Substitutions in a minibinder against an alkyl sulfatase C-terminal domain

A valine on one of the target's helices lies at the centre of this site, with nonpolar residues and charged side chains around it. The target is an alkyl sulfatase C-terminal domain-containing protein from Methanomicrobia, and the binder has 69 residues. All structures here are modelled, so every effect on binding is a prediction rather than a measurement.

Target sequence: MKITPGGFGAIDDHFVPFMPISDLLRIMAVRLNATKSLDKDMIVALSLTDMKNRAEPSDYSLHIRTGILEALPKEAETAEFTVATDSLVWKNLGLGKLDPHEAVEKGEVTITGGEPEAFYEFLGLFN

Starting binder: SDIKITIEEDPDDDLVIRVRRAFEDEDGNEYYVSNEIYRLEAESKRYLQYILYLFRRFFGDDIEIEYED

Co-folded model of the target and the binder:
Amino acid sequence: MKITPGGFGAIDDHFVPFMPISDLLRIMAVRLNATKSLDKDMIVALSLTDMKNRAEPSDYSLHIRTGILEALPKEAETAEFTVATDSLVWKNLGLGKLDPHEAVEKGEVTITGGEPEAFYEFLGLFN
Amino acid sequence: SDIKITIEEDPDDDLVIRVRRAFEDEDGNEYYVSNEIYRLEAESKRYLQYILYLFRRFFGDDIEIEYED
């Protein structure tokens, strides 16, 4: 079965805030389109602005290589760009519940070290 | 296109959950990409049913689940 952004079975909005970021990232690893990402070797830095000064990691290295997403709870040493956003915003983006163009336009997501178009392309690698 | 979840007990008695995703190259040959997504040790093995419920919730009933010895 293919996973369609925003269209896959009802995900209860009450569950999303309680889902650990690690589970979301695992869901994203499954949603990664293997065909589209087979020729990729790129790293994106994720900075969760609401998680700073907490026990949980606030920074993740998102490495896509040969159709696989490896997400590690650490600052990326090199990255194409950095995505800075609230953890709930990130979850909604990863679940296809939030339009990334809208999120950037409203200032809910900040892209540094690259252009927003690179961010849209990155998210477009996920089903 | 196809998503397959495999569950395997490794020599250290952990349950390893992997996702396999299919793709076709330009010549039409079918390949699989596989990676570990969960590793459940001892007491954590009781969470297997919750993880499978979560995957069915997000990916529907069309996921294929395969148990390996």

The valine is target V30, which the starting binder meets with I3, V19, R21 and I37 from its strands and F59 from its helix. Each round makes a substitution in the best design so far, called the parent, and is judged against it.

Round 1 makes Y38E in the binder's third strand, where the tyrosine hydrogen-bonds to target D23 and rests against target R26. The prediction is that binding weakens, and the parent stays. The glutamate forms a salt bridge with R26, while binder Y47 and Y50 pick up hydrogen bonds to D23. These gains apparently cannot offset losing the tyrosine and bringing negative charge near an aspartate.

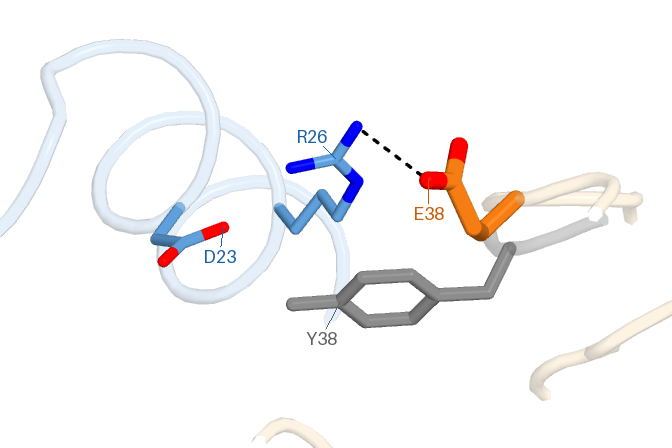
Y38E beside target D23 and R26, with the old side chain gray, the new one orange and target residues blue. Here and below, any dashes link polar atoms that lie close in one sampled model; the discussion ignores those that don't recur across predictions.

Round 2 makes S1I at the binder's N terminus, where the serine has no stable target contact. Predicted affinity goes down, and the substitution is dropped. The isoleucine only grazes target T35, and the binder shifts. Binder R46 gains a salt bridge to target D12, but strand contacts are lost, including the backbone hydrogen bond from binder I37 to target R26, which may explain the cost.

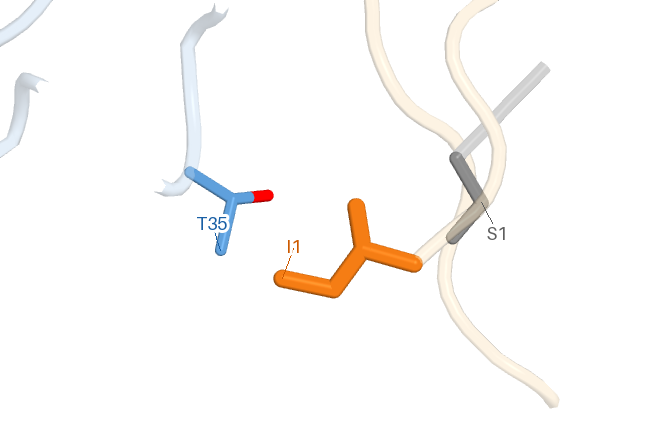
S1I near target T35, with the old binder laid onto the new pose.

Round 3 makes Y53W in the binder's helix, at a tyrosine that does not consistently reach the target. Following this substitution, modelled binding is enhanced, and the variant becomes the parent. The tryptophan lies against target F15, and binder Y50 gains a hydrogen bond to target D23. The larger ring probably reaches nonpolar surface that tyrosine leaves uncovered.

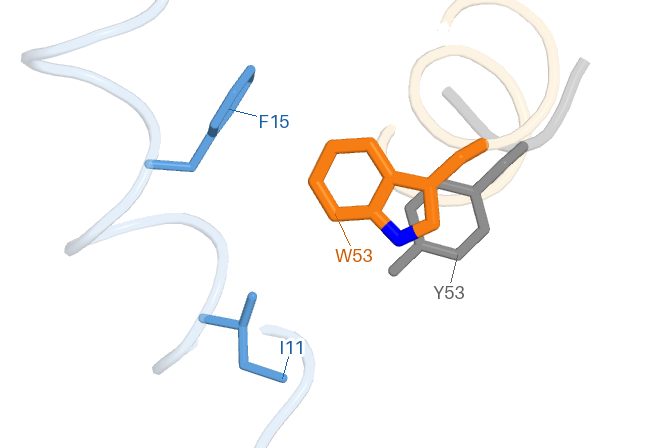
Y53W with target I11 and F15.

Round 4 makes R57F, a helical turn further on. The parent's arginine touches target F8 and I11 and forms a salt bridge with target D12. Predicted affinity improves, and R57F is carried forward. The phenylalanine contacts all of those residues and also target F15. On this largely hydrophobic patch, burying a ring seems to be worth more than an ion pair.

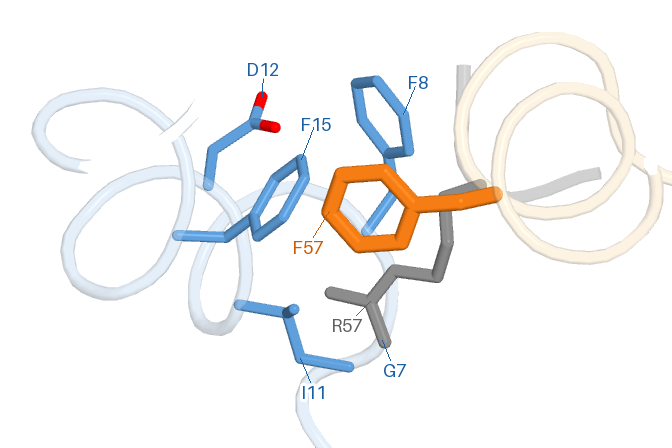
R57F with target G7, F8, I11, D12 and F15.

Round 5 makes F58L, replacing a binder ring that sits among target F15, M19, I27 and L95. Predicted binding drops sharply, so the parent stands. The variant has no reliable placement on the target. Leucine is hydrophobic too, but may be too small and the wrong shape to fill this pocket.

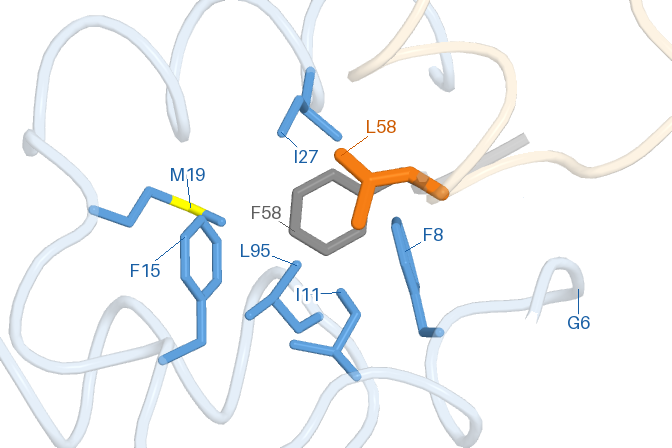
F58L with target G6, F8, I11, F15, M19, I27 and L95.

Round 6 makes I37A in the third strand, where the binder's backbone hydrogen-bonds to target R26. The variant's affinity is estimated to be far below the parent's, and it is discarded. No dependable complex emerges. Alanine retains the backbone groups, so that bond alone does not explain the loss; the branched isoleucine may help hold the strand in shape.

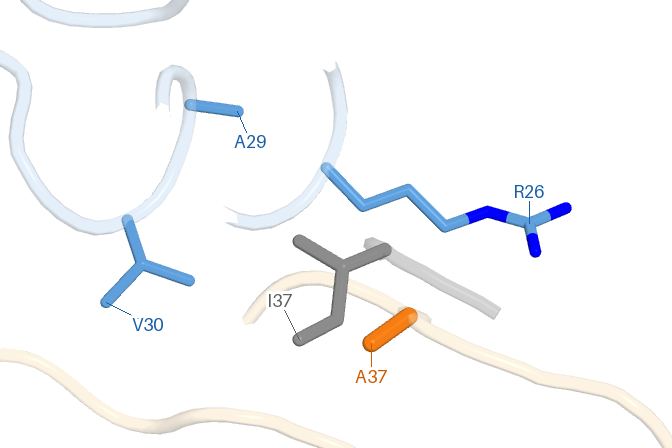
I37A with target R26, A29 and V30.

Round 7 makes F58W, again at the phenylalanine nestled against target F15, M19, I27 and L95. The expectation is much weaker binding, and F58 stays. The model cannot settle on a bound arrangement. Taken with the leucine result, this suggests a pocket fitted to a phenyl ring, with little room for an indole.

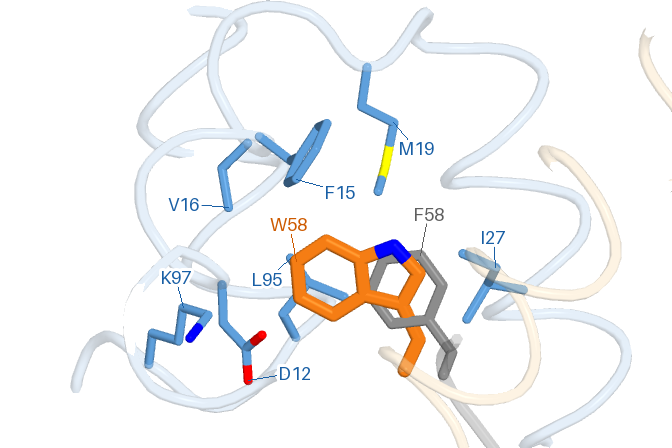
F58W with target D12, F15, V16, M19, I27, L95 and K97.

Round 8 repeats Y38E, now in the parent carrying W53 and F57, whose Y38 still bonds to target D23 and leans on target R26. Computed affinity goes down, and the parent is kept. The salt bridge to R26 reappears, and binder F55 moves from target I27 to V30. In both backgrounds, the ion pair seems an inadequate replacement for the tyrosine's contacts.

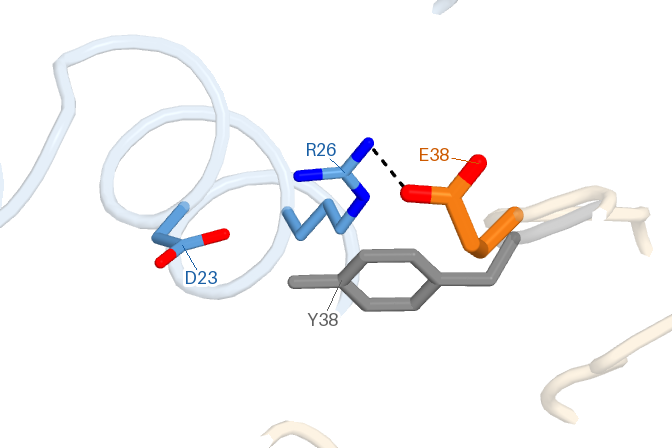
Y38E in the newer parent, with target D23 and R26.

Round 9 makes R21P in the binder's second strand. The arginine lies against target V30 and hydrogen-bonds to the backbone of target L32 and G67. With proline, predicted binding is greatly reduced, and the variant is set aside without a trustworthy pose. Proline cannot donate those bonds and also tends to disrupt strands, so either effect could be responsible.

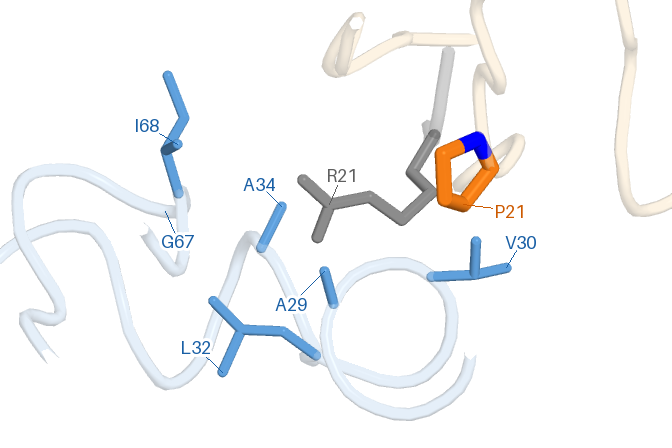
R21P with target A29, V30, L32, A34, G67 and I68.

Round 10 makes Y38F, removing only the hydroxyl from the binder residue that contacts target D23 and R26. Modelled affinity is severely compromised, and the tyrosine is retained. The ring still meets R26, but the bond to D23 is gone, and binder F58 trades target F15 for L24. Both replacements at position 38 lose that bond, which points to its importance; glutamate may suffer less because its salt bridge partly compensates.

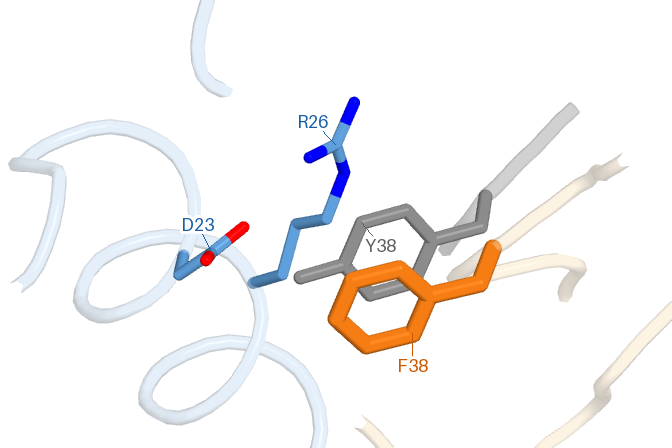
Y38F with target D23 and R26.

Round 11 makes I37E, at the binder residue whose backbone bonds to target R26. Predicted binding falls steeply, leaving the parent in place. The variant cannot be positioned with any certainty. Charge near target V30 may be unfavorable, but since alanine fares similarly, losing isoleucine's branched, nonpolar bulk is the simpler inference.

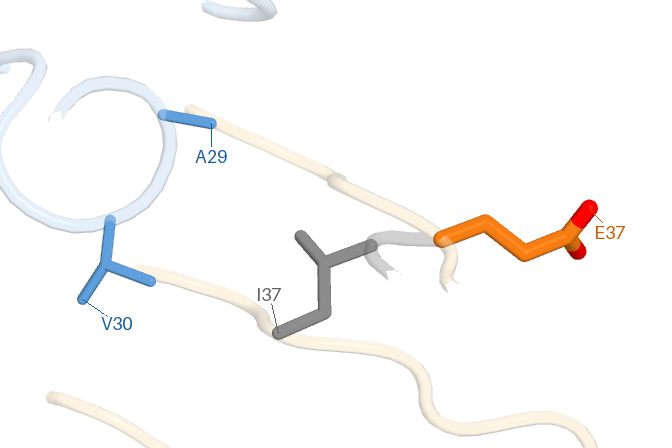
I37E laid onto the parent's pose, with target A29 and V30.

Round 12 makes I5M in the binder's first strand, at a residue with no persistent target contact. Affinity is estimated to be higher than the parent's, and the variant takes its place. The methionine also stays clear of the target, although binder F55 now touches target R26. Subtle repacking within the binder is possible, but the contacts do not establish a cause.

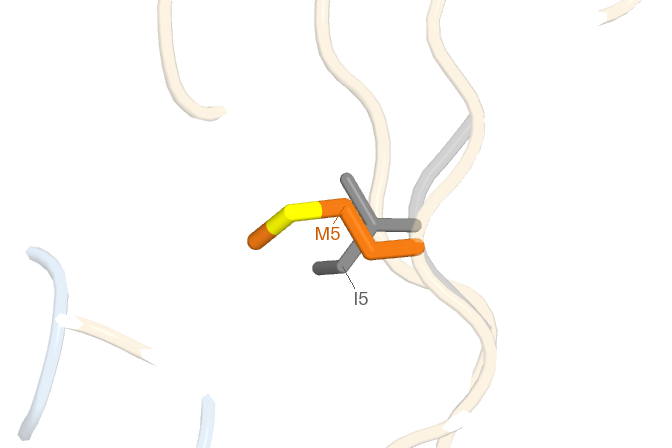
I5M, with no target residue close enough to draw.

Round 13 makes Y47R in the binder's helix, where the parent's tyrosine has no regular partner on the target. Binding is predicted to be about the same, so the parent stays. The arginine finds no partner either, and the loss of contact between binder F23 and target T35 appears to matter little.

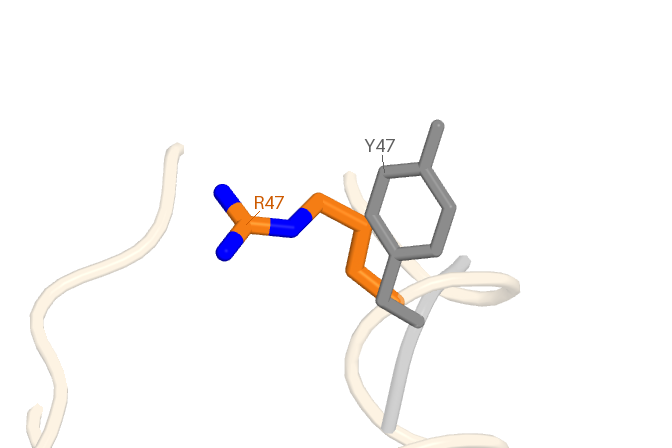
Y47R, with no target residue near enough to show.

Round 14 makes E24K in the second strand, where the binder's glutamate just brushes target T35. Computed affinity is essentially flat, and the substitution is not kept. The lysine gains a hydrogen bond to T35 involving the backbone, probably too peripheral to make a difference.

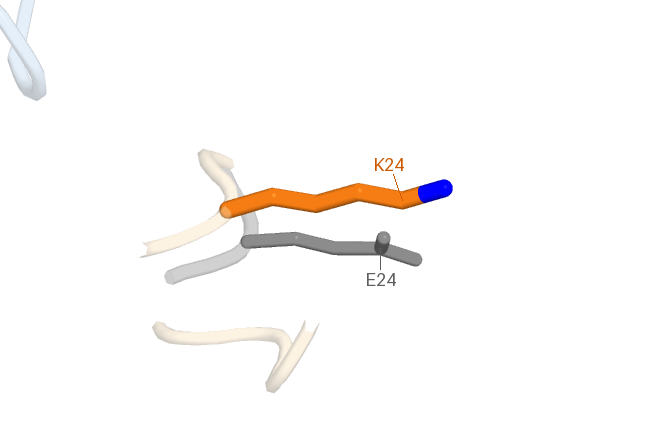
E24K, with no target residue within drawing range.

Round 15 makes E41Q at a binder loop residue with no lasting target contact. Following the substitution, modelled binding is nearly unaltered, and the parent is unchanged. The glutamine is equally disengaged, suggesting that this charge plays little part in recognition.

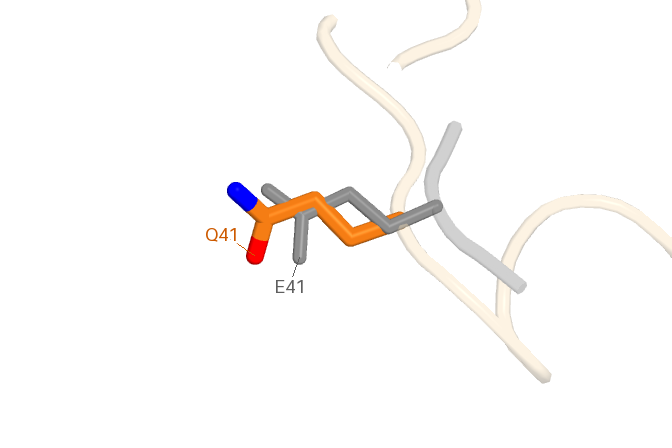
E41Q, with no target residue close enough to appear.

Round 16 makes F59Y, at a binder ring lying against target I27, V30 and R31. Predicted affinity is compromised, and the phenylalanine stays. The tyrosine keeps those contacts and adds hydrogen bonds to the backbone of I27 and R31. Stripping water from its hydroxyl in this tight space may cost more than the bonds return.

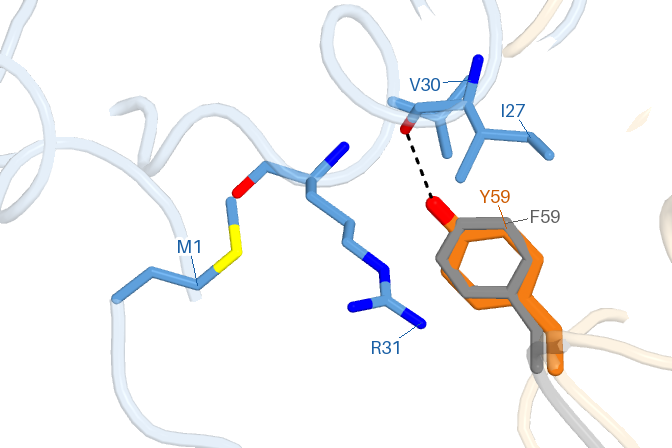
F59Y with target M1, I27, V30 and R31.

The best design overall is the round 12 variant, which carries I5M, Y53W and R57F. It is predicted to bind far better than the starting design, and its interface is modelled with confidence.

Final binder: SDIKMTIEEDPDDDLVIRVRRAFEDEDGNEYYVSNEIYRLEAESKRYLQYILWLFRFFFGDDIEIEYED

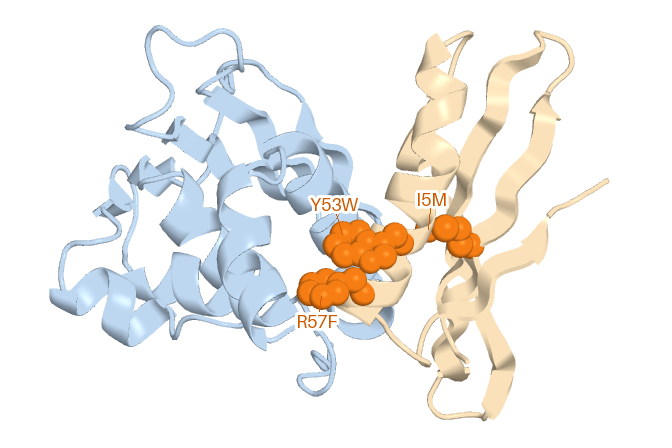
The final complex, with the target pale blue, the binder pale orange and the side chains that differ from the start as orange spheres.

The predictions favor a binder that covers this target's nonpolar surface with well-fitted aromatic rings: W53 against target F15, F57 against target F8 and D12, F58 in the pocket of target F15, M19, I27 and L95, and F59 over target I27, V30 and R31. On the strands, they favor arginine at 21 to bond with the target's backbone, isoleucine at 37, and tyrosine at 38, whose hydroxyl meets target D23. Methionine is preferred at binder position 5 for unclear reasons, while positions 24, 41 and 47 tolerate the charge changes tried. The models argue against resizing F58, adding a hydroxyl at 59 or removing it at 38, shrinking or charging I37, and placing proline at 21 or isoleucine at the N terminus. A new salt bridge or hydrogen bond is not, by itself, grounds for expecting tighter binding here.